A nanobody against ClpS from Cytophagia

The target was ClpS from Cytophagia, an adaptor that delivers substrates to the Clp protease; the sequence used may cover only one domain. The site lay across two helices, a loop and the adjoining end of a strand, mixing acidic side chains with hydrophobic and aromatic ones.

Target sequence: MRLSYKEQESVDVLEEVVEEDLCDLVVFNDDVNTFEHVINILMKVCKHSAEQAEQCTLLIHYKGKCTVKHGSFTELRPMCESILDAGITATVM

Starting nanobody: QVQLQESGGGLVQAGGSLTLSCAVSGLYLKYATVGWFRQAPGKEREFVAAIQAILGKTYYTDSVKGRFTISRDNAKNTVFLQMNSLKPEDTAVYYCAAAKMKLRLRVSDPSDYDYWGQGTQVTVSS

A model of the two together, with the target as the first chain:
């Protein structure tokens, strides 16, 4: 059984890759988290090398925040949620 | 599982020197804050010095600046307090303390340190 013309166009549109604007996943400084915890979470969630995670964590400390990943909102949202679940302040902007 | 072991205390004449050591196990010093505190009889525990290895920073209370030097040995996971020009007022039990370094740091408040050594007595005779 074929989908209706309108349903099939909606399915085709939903299957097309829609490019979203590039977003930034930003992590912020706080009074609670340790360098070691933030470094470990960045390596686990954002796939940073140890050196990248250290550099970002130093920037969070010295500048108050660091962009840790670029990507679409769809890509970054689950990473942001994982970082938030680890108790670290983050947003997609 | 984190353990801090102080050594190097003792009796010394005023003007003399001592080196205190703090051997640390169960904690990676690169991402730690390690501090020295001291407590004289009848007084509150007070901040002496601290080191934060990843930041390359050292901190000293005013009364010991220029006389005391905090340092670490990367290979031995050990922190040192070199105490020169000792005065009778430096007489106290000296405690090593450590914490996993937080993103936003205060080094002089004992309540911010999670791990403590047993203390080592330093006595400076006049």
């Amino acid at each position: 059984m074929r989908l209706s013309y309108k349903e099939q166009e909606s399915v085709d549109v939903l299957e097309e890759v829609v490019e979203e604007d590039l977003c930034d996943l930003v992590v912020f400084n706080d009074d609670v988290n340790t360098f070691e915890h933030v470094i470990n979470i960045l390596m686990k969630v954002c796939k940073h090398s140890a050196e990248q995670a250290e550099q970002c964590t130093l920037l969070i400390h010295y500048k108050g925040k660091c962009t840790v990943k670029h990507g679409s909102f769809t890509e970054l949202r689950p990473m942001c949620e994982s970082i938030l679940d680890a108790g670290i302040t983050a947003t997609v902007m | 599982q984190v353990q801090l072991q102080e050594s190097g205390g003792g009796l010394v004449q005023a003007g003399g020197s001592l080196t205190l050591s703090c051997a640390v196990s169960g904690l990676y010093l690169k991402y730690a804050t390690v501090g020295w505190f001291r407590q004289a009889p009848g007084k509150e525990r007070e901040f002496v010095a601290a080191i934060q290895a990843i930041l390359g920073k050292t901190y000293y209370t005013d009364s010991v600046k220029g006389r005391f030097t905090i340092s670490r040995d990367n290979a031995k996971n050990t922190v040192f307090l070199q105490m020169n020009s000792l005065k009778p007022e430096d007489t106290a039990v000296y405690y090593c303390a450590a914490a996993k370094m937080k993103l936003r740091l205060r080094v002089s408040d004992p309540s911010d340190y999670d791990y403590w050594g047993q203390g080592t007595q330093v006595t400076v005779s006049s």

All structures and outcomes here were computed, and no affinity was measured. Numbering runs sequentially along each chain and follows no antibody scheme. Every replacement was made in the nanobody, and each mutant was compared with its parent, the best design up to then.

At the start, the nanobody's CDR1 lay against the target helix bearing Glu54, and CDR2 reached the target's Phe35, His61 and Tyr62. CDR3 ran along the target's loop from Asn29 to Thr34.

The first mutant combined Tyr31→Arg in CDR1 with Leu105→Met in CDR3, and was predicted to bind far worse. Tyr31 had packed on the target's Glu36, Ile39 and Glu54 and hydrogen-bonded to Glu54, while Leu105 had rested on its His61. No reliable pose emerged, so the new contacts were unknown and neither replacement could be singled out.

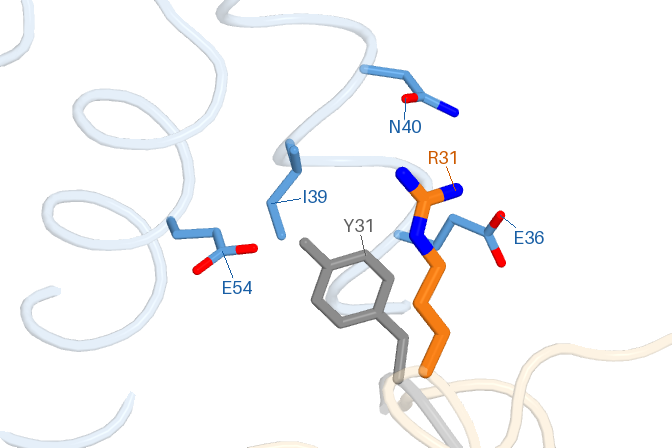
Tyr31→Arg laid onto the parent's pose near the target's Glu36, Ile39 and Glu54, with the old side chain gray, the new one orange and target residues blue. Dashes in these pictures mark polar contacts in a single prediction; some don't hold up in repeat predictions, and the text doesn't count them.

With Ile54→Ser in CDR2 and Arg104→Lys in CDR3, predicted affinity was much lower. Ile54 had packed against the target's Phe35 and Glu54, and Arg104 had formed a salt bridge with its Asp31. Serine gives up hydrophobic bulk, and lysine keeps the charge without the flat guanidinium group. Either might have mattered, but the mutant could not be placed with confidence.

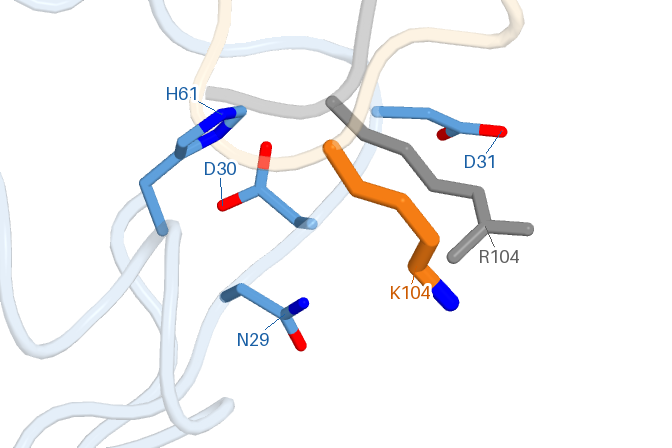
Arg104→Lys beside the target's Asn29, Asp30, Asp31 and His61.

Leu55→Lys with Leu103→Glu made binding far less likely, by the model, and left the pose uncertain. Leu55 had lain on the target's His61 and Tyr62. Leu103 had sat among its Asn29, Asn33, Phe35 and Val38, with backbone hydrogen bonds to Asn33 and His61. Burying a carboxylate there, close to two target aspartates, would plausibly be costly, although the lysine may have contributed.

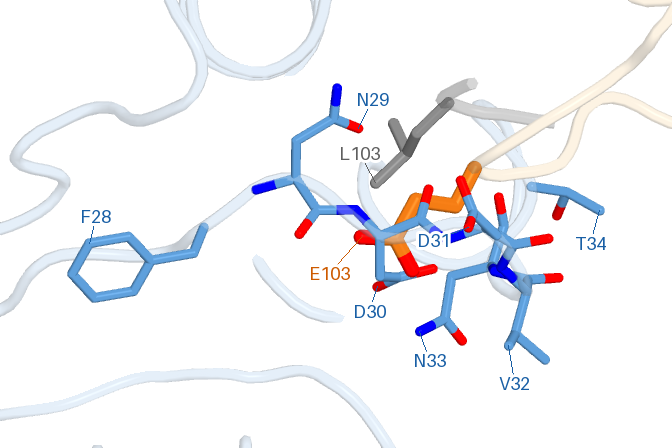
Leu103→Glu laid onto the parent's pose beside target residues Phe28 to Thr34.

Thr33→Ile, in CDR1, was predicted to bind better and became the parent. Neither side chain made steady contact with the target, so the contacts did not explain the gain. Isoleucine may have helped support the nanobody's own loops.

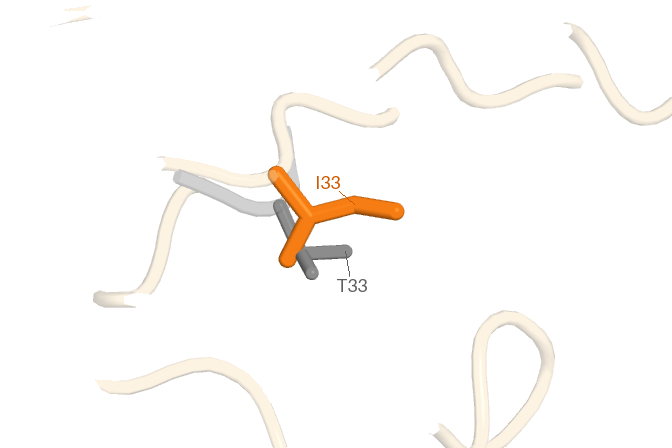
Thr33→Ile, with no target residue near enough to be drawn.

Lys30→Phe, also in CDR1, gave a much lower predicted affinity and no dependable pose. The lysine had formed a salt bridge with the target's Glu54. A phenyl ring offers a carboxylate neither charge nor a hydrogen-bond donor, which probably accounted for the loss.

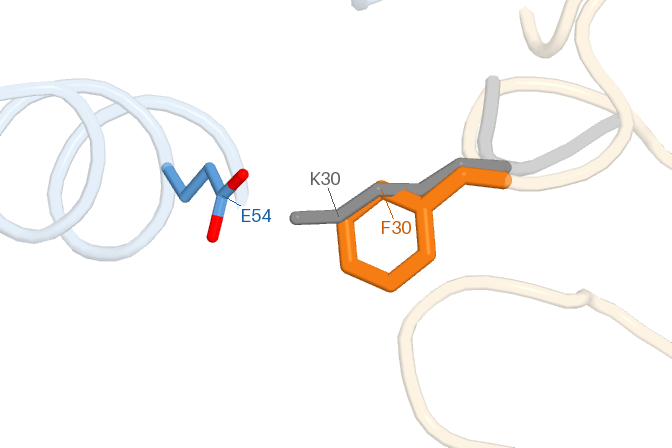
Lys30→Phe beside the target's Glu54.

Tyr31→Arg on its own was predicted to bind far worse, and no convincing complex formed. This replacement could therefore have been enough to explain the first mutant. Arginine might seem suited to the target's Glu36 and Glu54, but the tyrosine ring had also covered its Ile39, and charge apparently could not substitute for that fit.

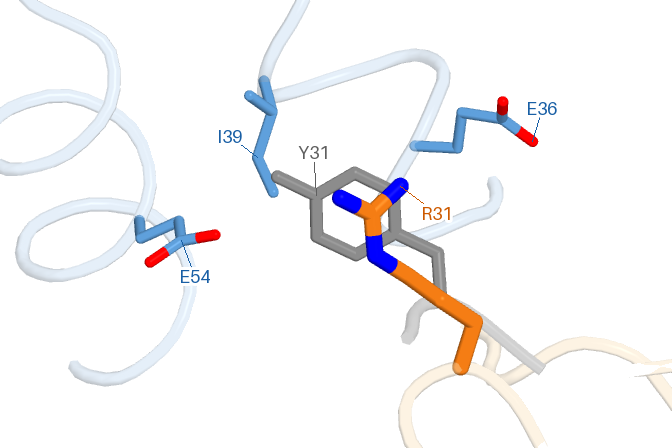
Tyr31→Arg among the target's Glu36, Ile39 and Glu54.

A mutant carrying Tyr31→Asn and Leu55→Glu was much less likely to bind, by the model. Asparagine can donate a hydrogen bond but lacks the tyrosine's reach and surface, and glutamate put a charge where leucine had met the target's His61 and Tyr62. With no settled pose, their effects could not be separated.

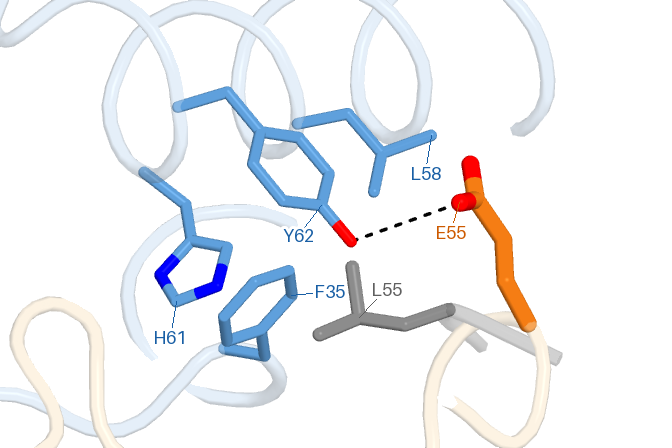
Leu55→Glu near the target's Phe35, Leu58, His61 and Tyr62.

Lys30→Tyr together with Arg106→Ile left predicted affinity about the same, and the parent was kept. Tyr30 packed on the target's Glu54 and hydrogen-bonded to it in place of the salt bridge. In CDR3, Arg106 had only grazed the target's Asp31, and isoleucine made no lasting contact. Elsewhere, the nanobody's Tyr31 lost its packing on Glu54, and its Lys100 lost a salt bridge to the target's Glu36. The contrast with phenylalanine suggested that a neutral donor could serve at position 30, though the second replacement clouded the comparison.

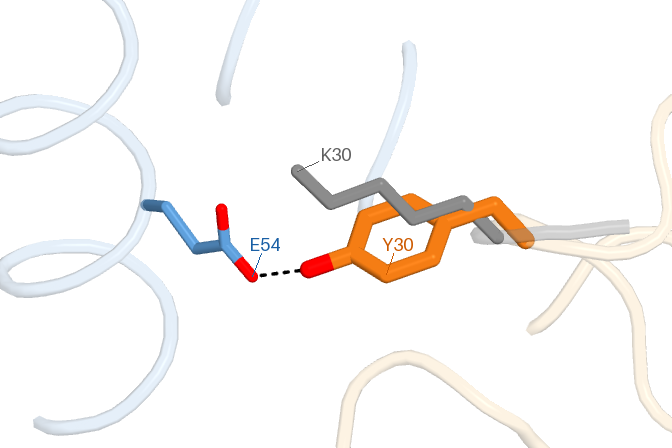
Lys30→Tyr beside the target's Glu54.

For Ile54→Thr alone, predicted affinity was far lower. Isoleucine had packed on the target's Phe35, whereas threonine touched its Leu58. The nanobody's Leu55 came off the target's His61 and its Lys100 off Thr34. New contacts, including a hydrogen bond from the nanobody's Gln52 to the target's Tyr62, did not compensate. Taken with the serine mutant, this suggested that a small polar side chain was a poor match for this hydrophobic patch.

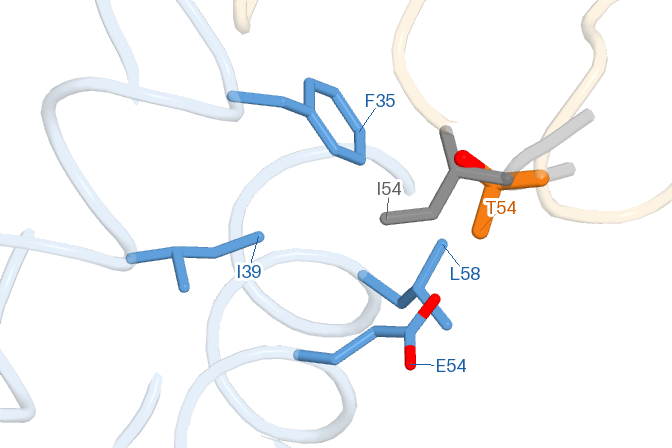
Ile54→Thr among the target's Phe35, Ile39, Glu54 and Leu58.

Pairing Leu103→Glu with Arg104→Trp produced a mutant predicted to bind much worse, with no trustworthy pose. Glutamate again took the leucine's enclosed position, while a bulky neutral ring replaced an arginine that had lain along the target's Asn29, Asp30 and Asp31. Both changes plausibly suited this acidic loop poorly.

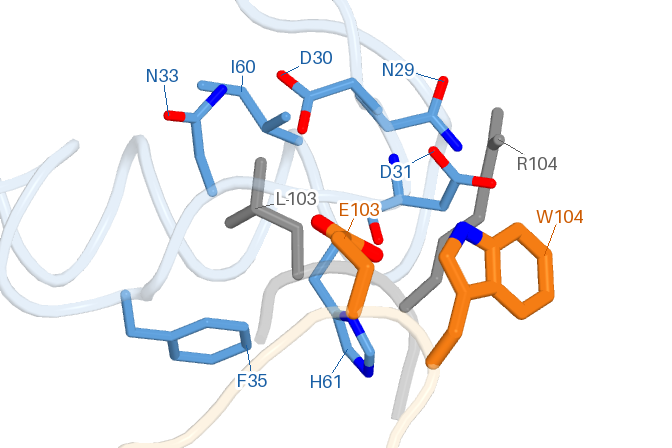
Leu103→Glu and Arg104→Trp near the target's Asn29, Asp30, Asp31, Asn33 and Phe35.

Leu55→His with Arg104→His was predicted to bind worse. His55 packed on the target's Leu58 and Tyr62 and hydrogen-bonded to Tyr62, but lacked the leucine's contact with His61. His104 only brushed the loop on which arginine had packed. The nanobody's Gln52, Met101 and Leu103 gained contacts, yet these may not have offset a shorter, largely uncharged residue beside the target's aspartates.

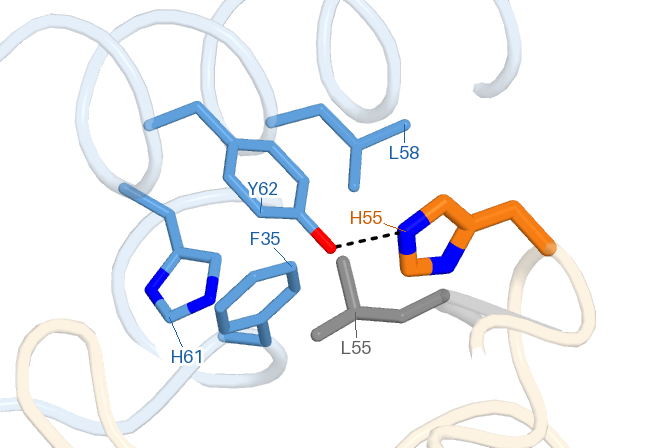
Leu55→His near the target's Phe35, Leu58, His61 and Tyr62.

When Leu103→Ile accompanied Arg104→His, binding was far less likely, by the model, and the complex was poorly defined. The previous mutant had held a pose with His104, so suspicion fell on the isoleucine, although it was not tested alone. Branching next to the backbone might have disturbed the fit against the target's Phe35 and Val38, or the backbone pairing with its Asn33.

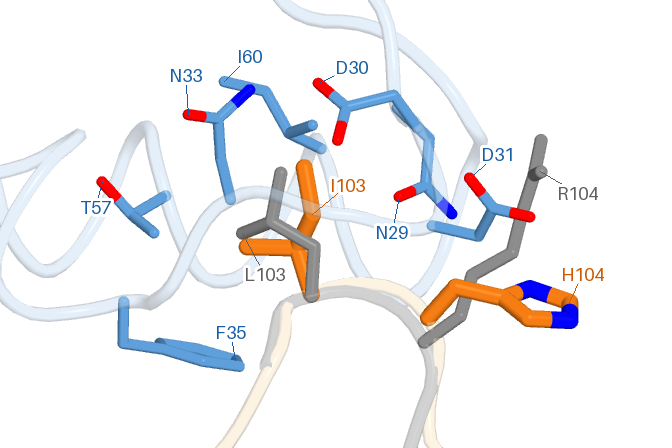
Leu103→Ile and Arg104→His near the target's Asn29, Asp31, Asn33, Phe35 and Ile60.

Lys30→Arg with Gln52→Glu gave a higher predicted affinity, and both were carried forward. Arg30 preserved the salt bridge to the target's Glu54. In CDR2, Gln52 had made no steady contact, but Glu52 packed on and hydrogen-bonded to the target's His61 and Tyr62, both able to donate to a carboxylate. The nanobody's Leu55 left those rings and its Lys100 left Thr34. Meanwhile its Lys57 reached the target's Tyr62, Ile54 reached Leu58, and Tyr31 reached Phe35. The new hydrogen bonds were an attractive explanation, but neither replacement was isolated.

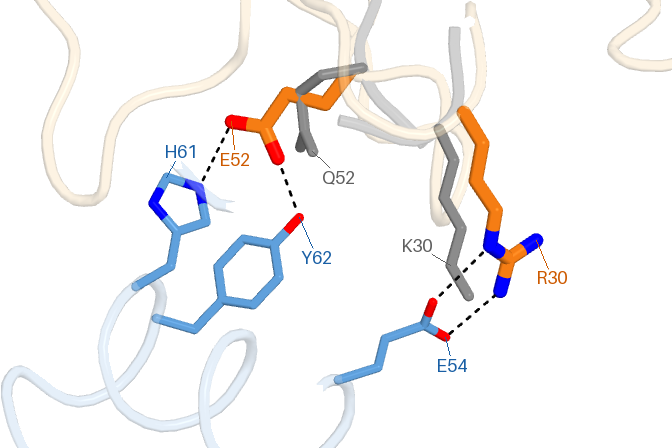
Gln52→Glu and Lys30→Arg with the target's Glu54, His61 and Tyr62, the earlier nanobody laid onto the mutant's pose.

Arg30→Leu with Lys57→Met was predicted to bind far worse. Leu30 made no steady contact where arginine had paired with the target's Glu54, and Met57 scarcely reached its Tyr62. The nanobody's Glu52 also lost the target's His61, and its Tyr31 lost Phe35, though Arg104 gained a salt bridge to the target's Asp31. As with phenylalanine, position 30 had no polar group to offer, which probably contributed.

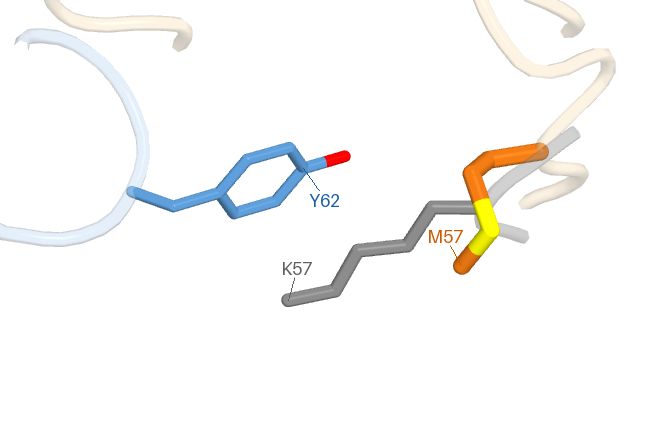
Lys57→Met beside the target's Tyr62.

Predicted affinity was much lower for Tyr31→Gly, which had no credible pose. Glycine removed the ring that had spanned the target's Phe35, Glu36, Ile39 and Glu54, along with the hydroxyl bonded to Glu54. With the arginine and asparagine results, this pointed to the tyrosine as an anchor.

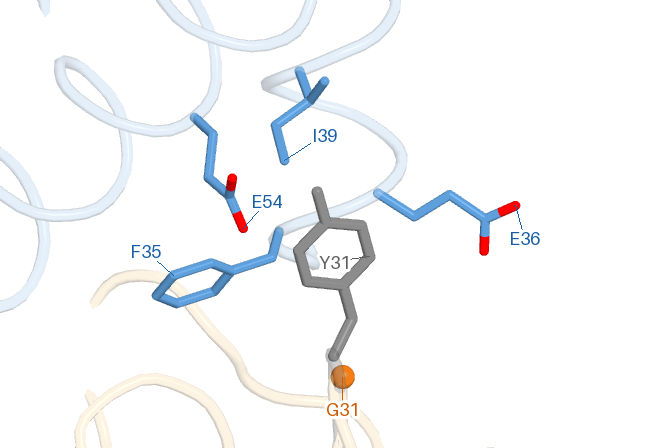
Tyr31→Gly among the target's Phe35, Glu36, Ile39 and Glu54.

Ala53→Val in CDR2 with Leu105→Tyr in CDR3 was more likely to bind, by the model, and became the parent. Position 53 had no steady target contact before or after. Leu105 no longer held the target's His61 in the preceding parent, whereas Tyr105 packed on it. The nanobody's Met101 lost that histidine, and its Lys102 gained the target's Thr34. Ring-to-ring packing may have helped, but an indirect effect of the valine could not be excluded.

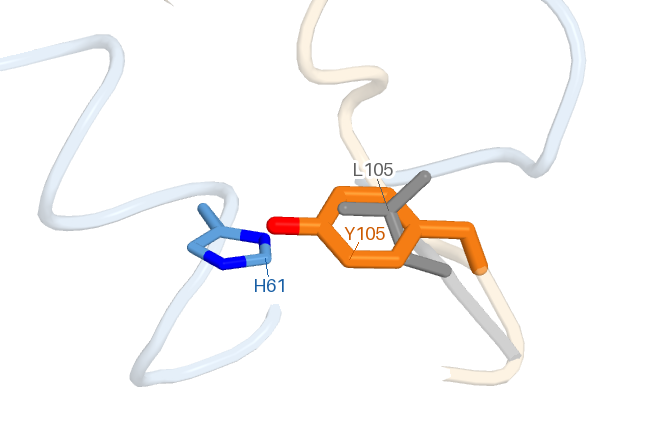
Leu105→Tyr beside the target's His61.

Lys102→Pro with Leu103→Pro was predicted to bind much worse and could not be docked reliably. Lys102 had lain along the target's Asp31 to Thr34 and hydrogen-bonded to the Asp31 backbone. Leu103 had paired its backbone with the target's Asn33 and packed on Val38 and Ile60. Proline lacks an amide hydrogen and restricts the chain, so two in succession probably disrupted this arrangement.

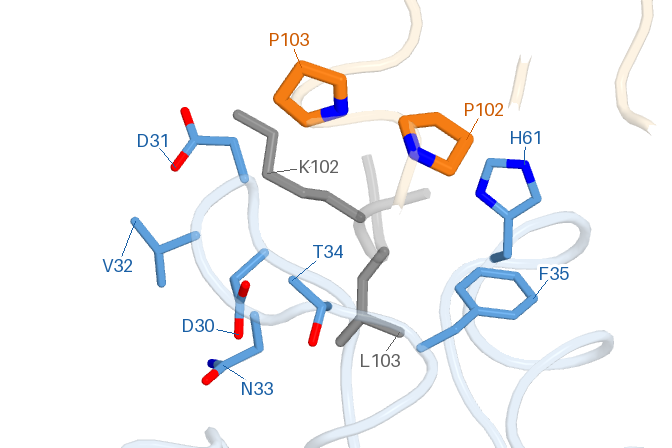
Leu103→Pro and Lys102→Pro laid onto the parent's pose near target residues Asp30 to Phe35 and His61.

The best design overall carried Lys30→Arg, Thr33→Ile, Gln52→Glu, Ala53→Val and Leu105→Tyr. It had a confidently modelled interface and was predicted to bind far better than the starting nanobody.

Final nanobody: QVQLQESGGGLVQAGGSLTLSCAVSGLYLRYAIVGWFRQAPGKEREFVAAIEVILGKTYYTDSVKGRFTISRDNAKNTVFLQMNSLKPEDTAVYYCAAAKMKLRYRVSDPSDYDYWGQGTQVTVSS

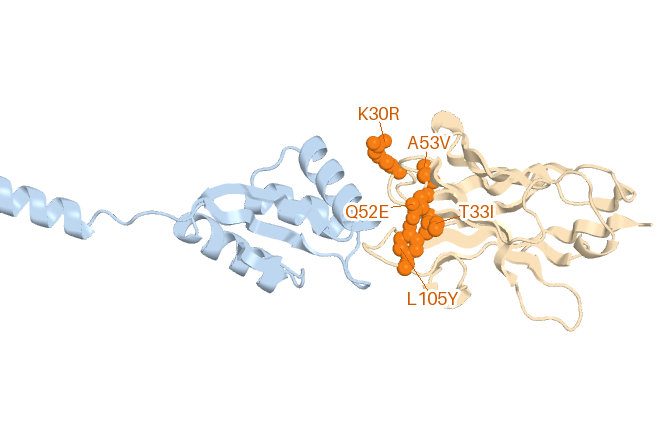
The final complex, with the target pale blue, the nanobody pale orange and side chains that differ from the start as orange spheres.

For this target, the predictions favored a nanobody with tyrosine at 31, covering the target's Phe35 and Ile39, and a cation or perhaps another hydrogen-bond donor at 30, facing its Glu54. They favored a bulky hydrophobic residue at nanobody position 54 and, on evidence from paired replacements, glutamate at 52 and tyrosine at 105 around the target's His61 and Tyr62. In CDR3, the favored arrangement paired the backbones of Met101, Leu103 and Arg104 with the target's Phe35, Asn33 and Asp30, with the leucine tucked in and the arginine beside the aspartates. Isoleucine at 33 was preferred despite lying outside the interface. The predictions argued against purely nonpolar residues at 30, loss of the ring at 31 and small polar residues at 54. Less directly, they disfavored charge at 55 or 103, isoleucine at 103, replacing Arg104, and prolines where CDR3 followed the target's loop.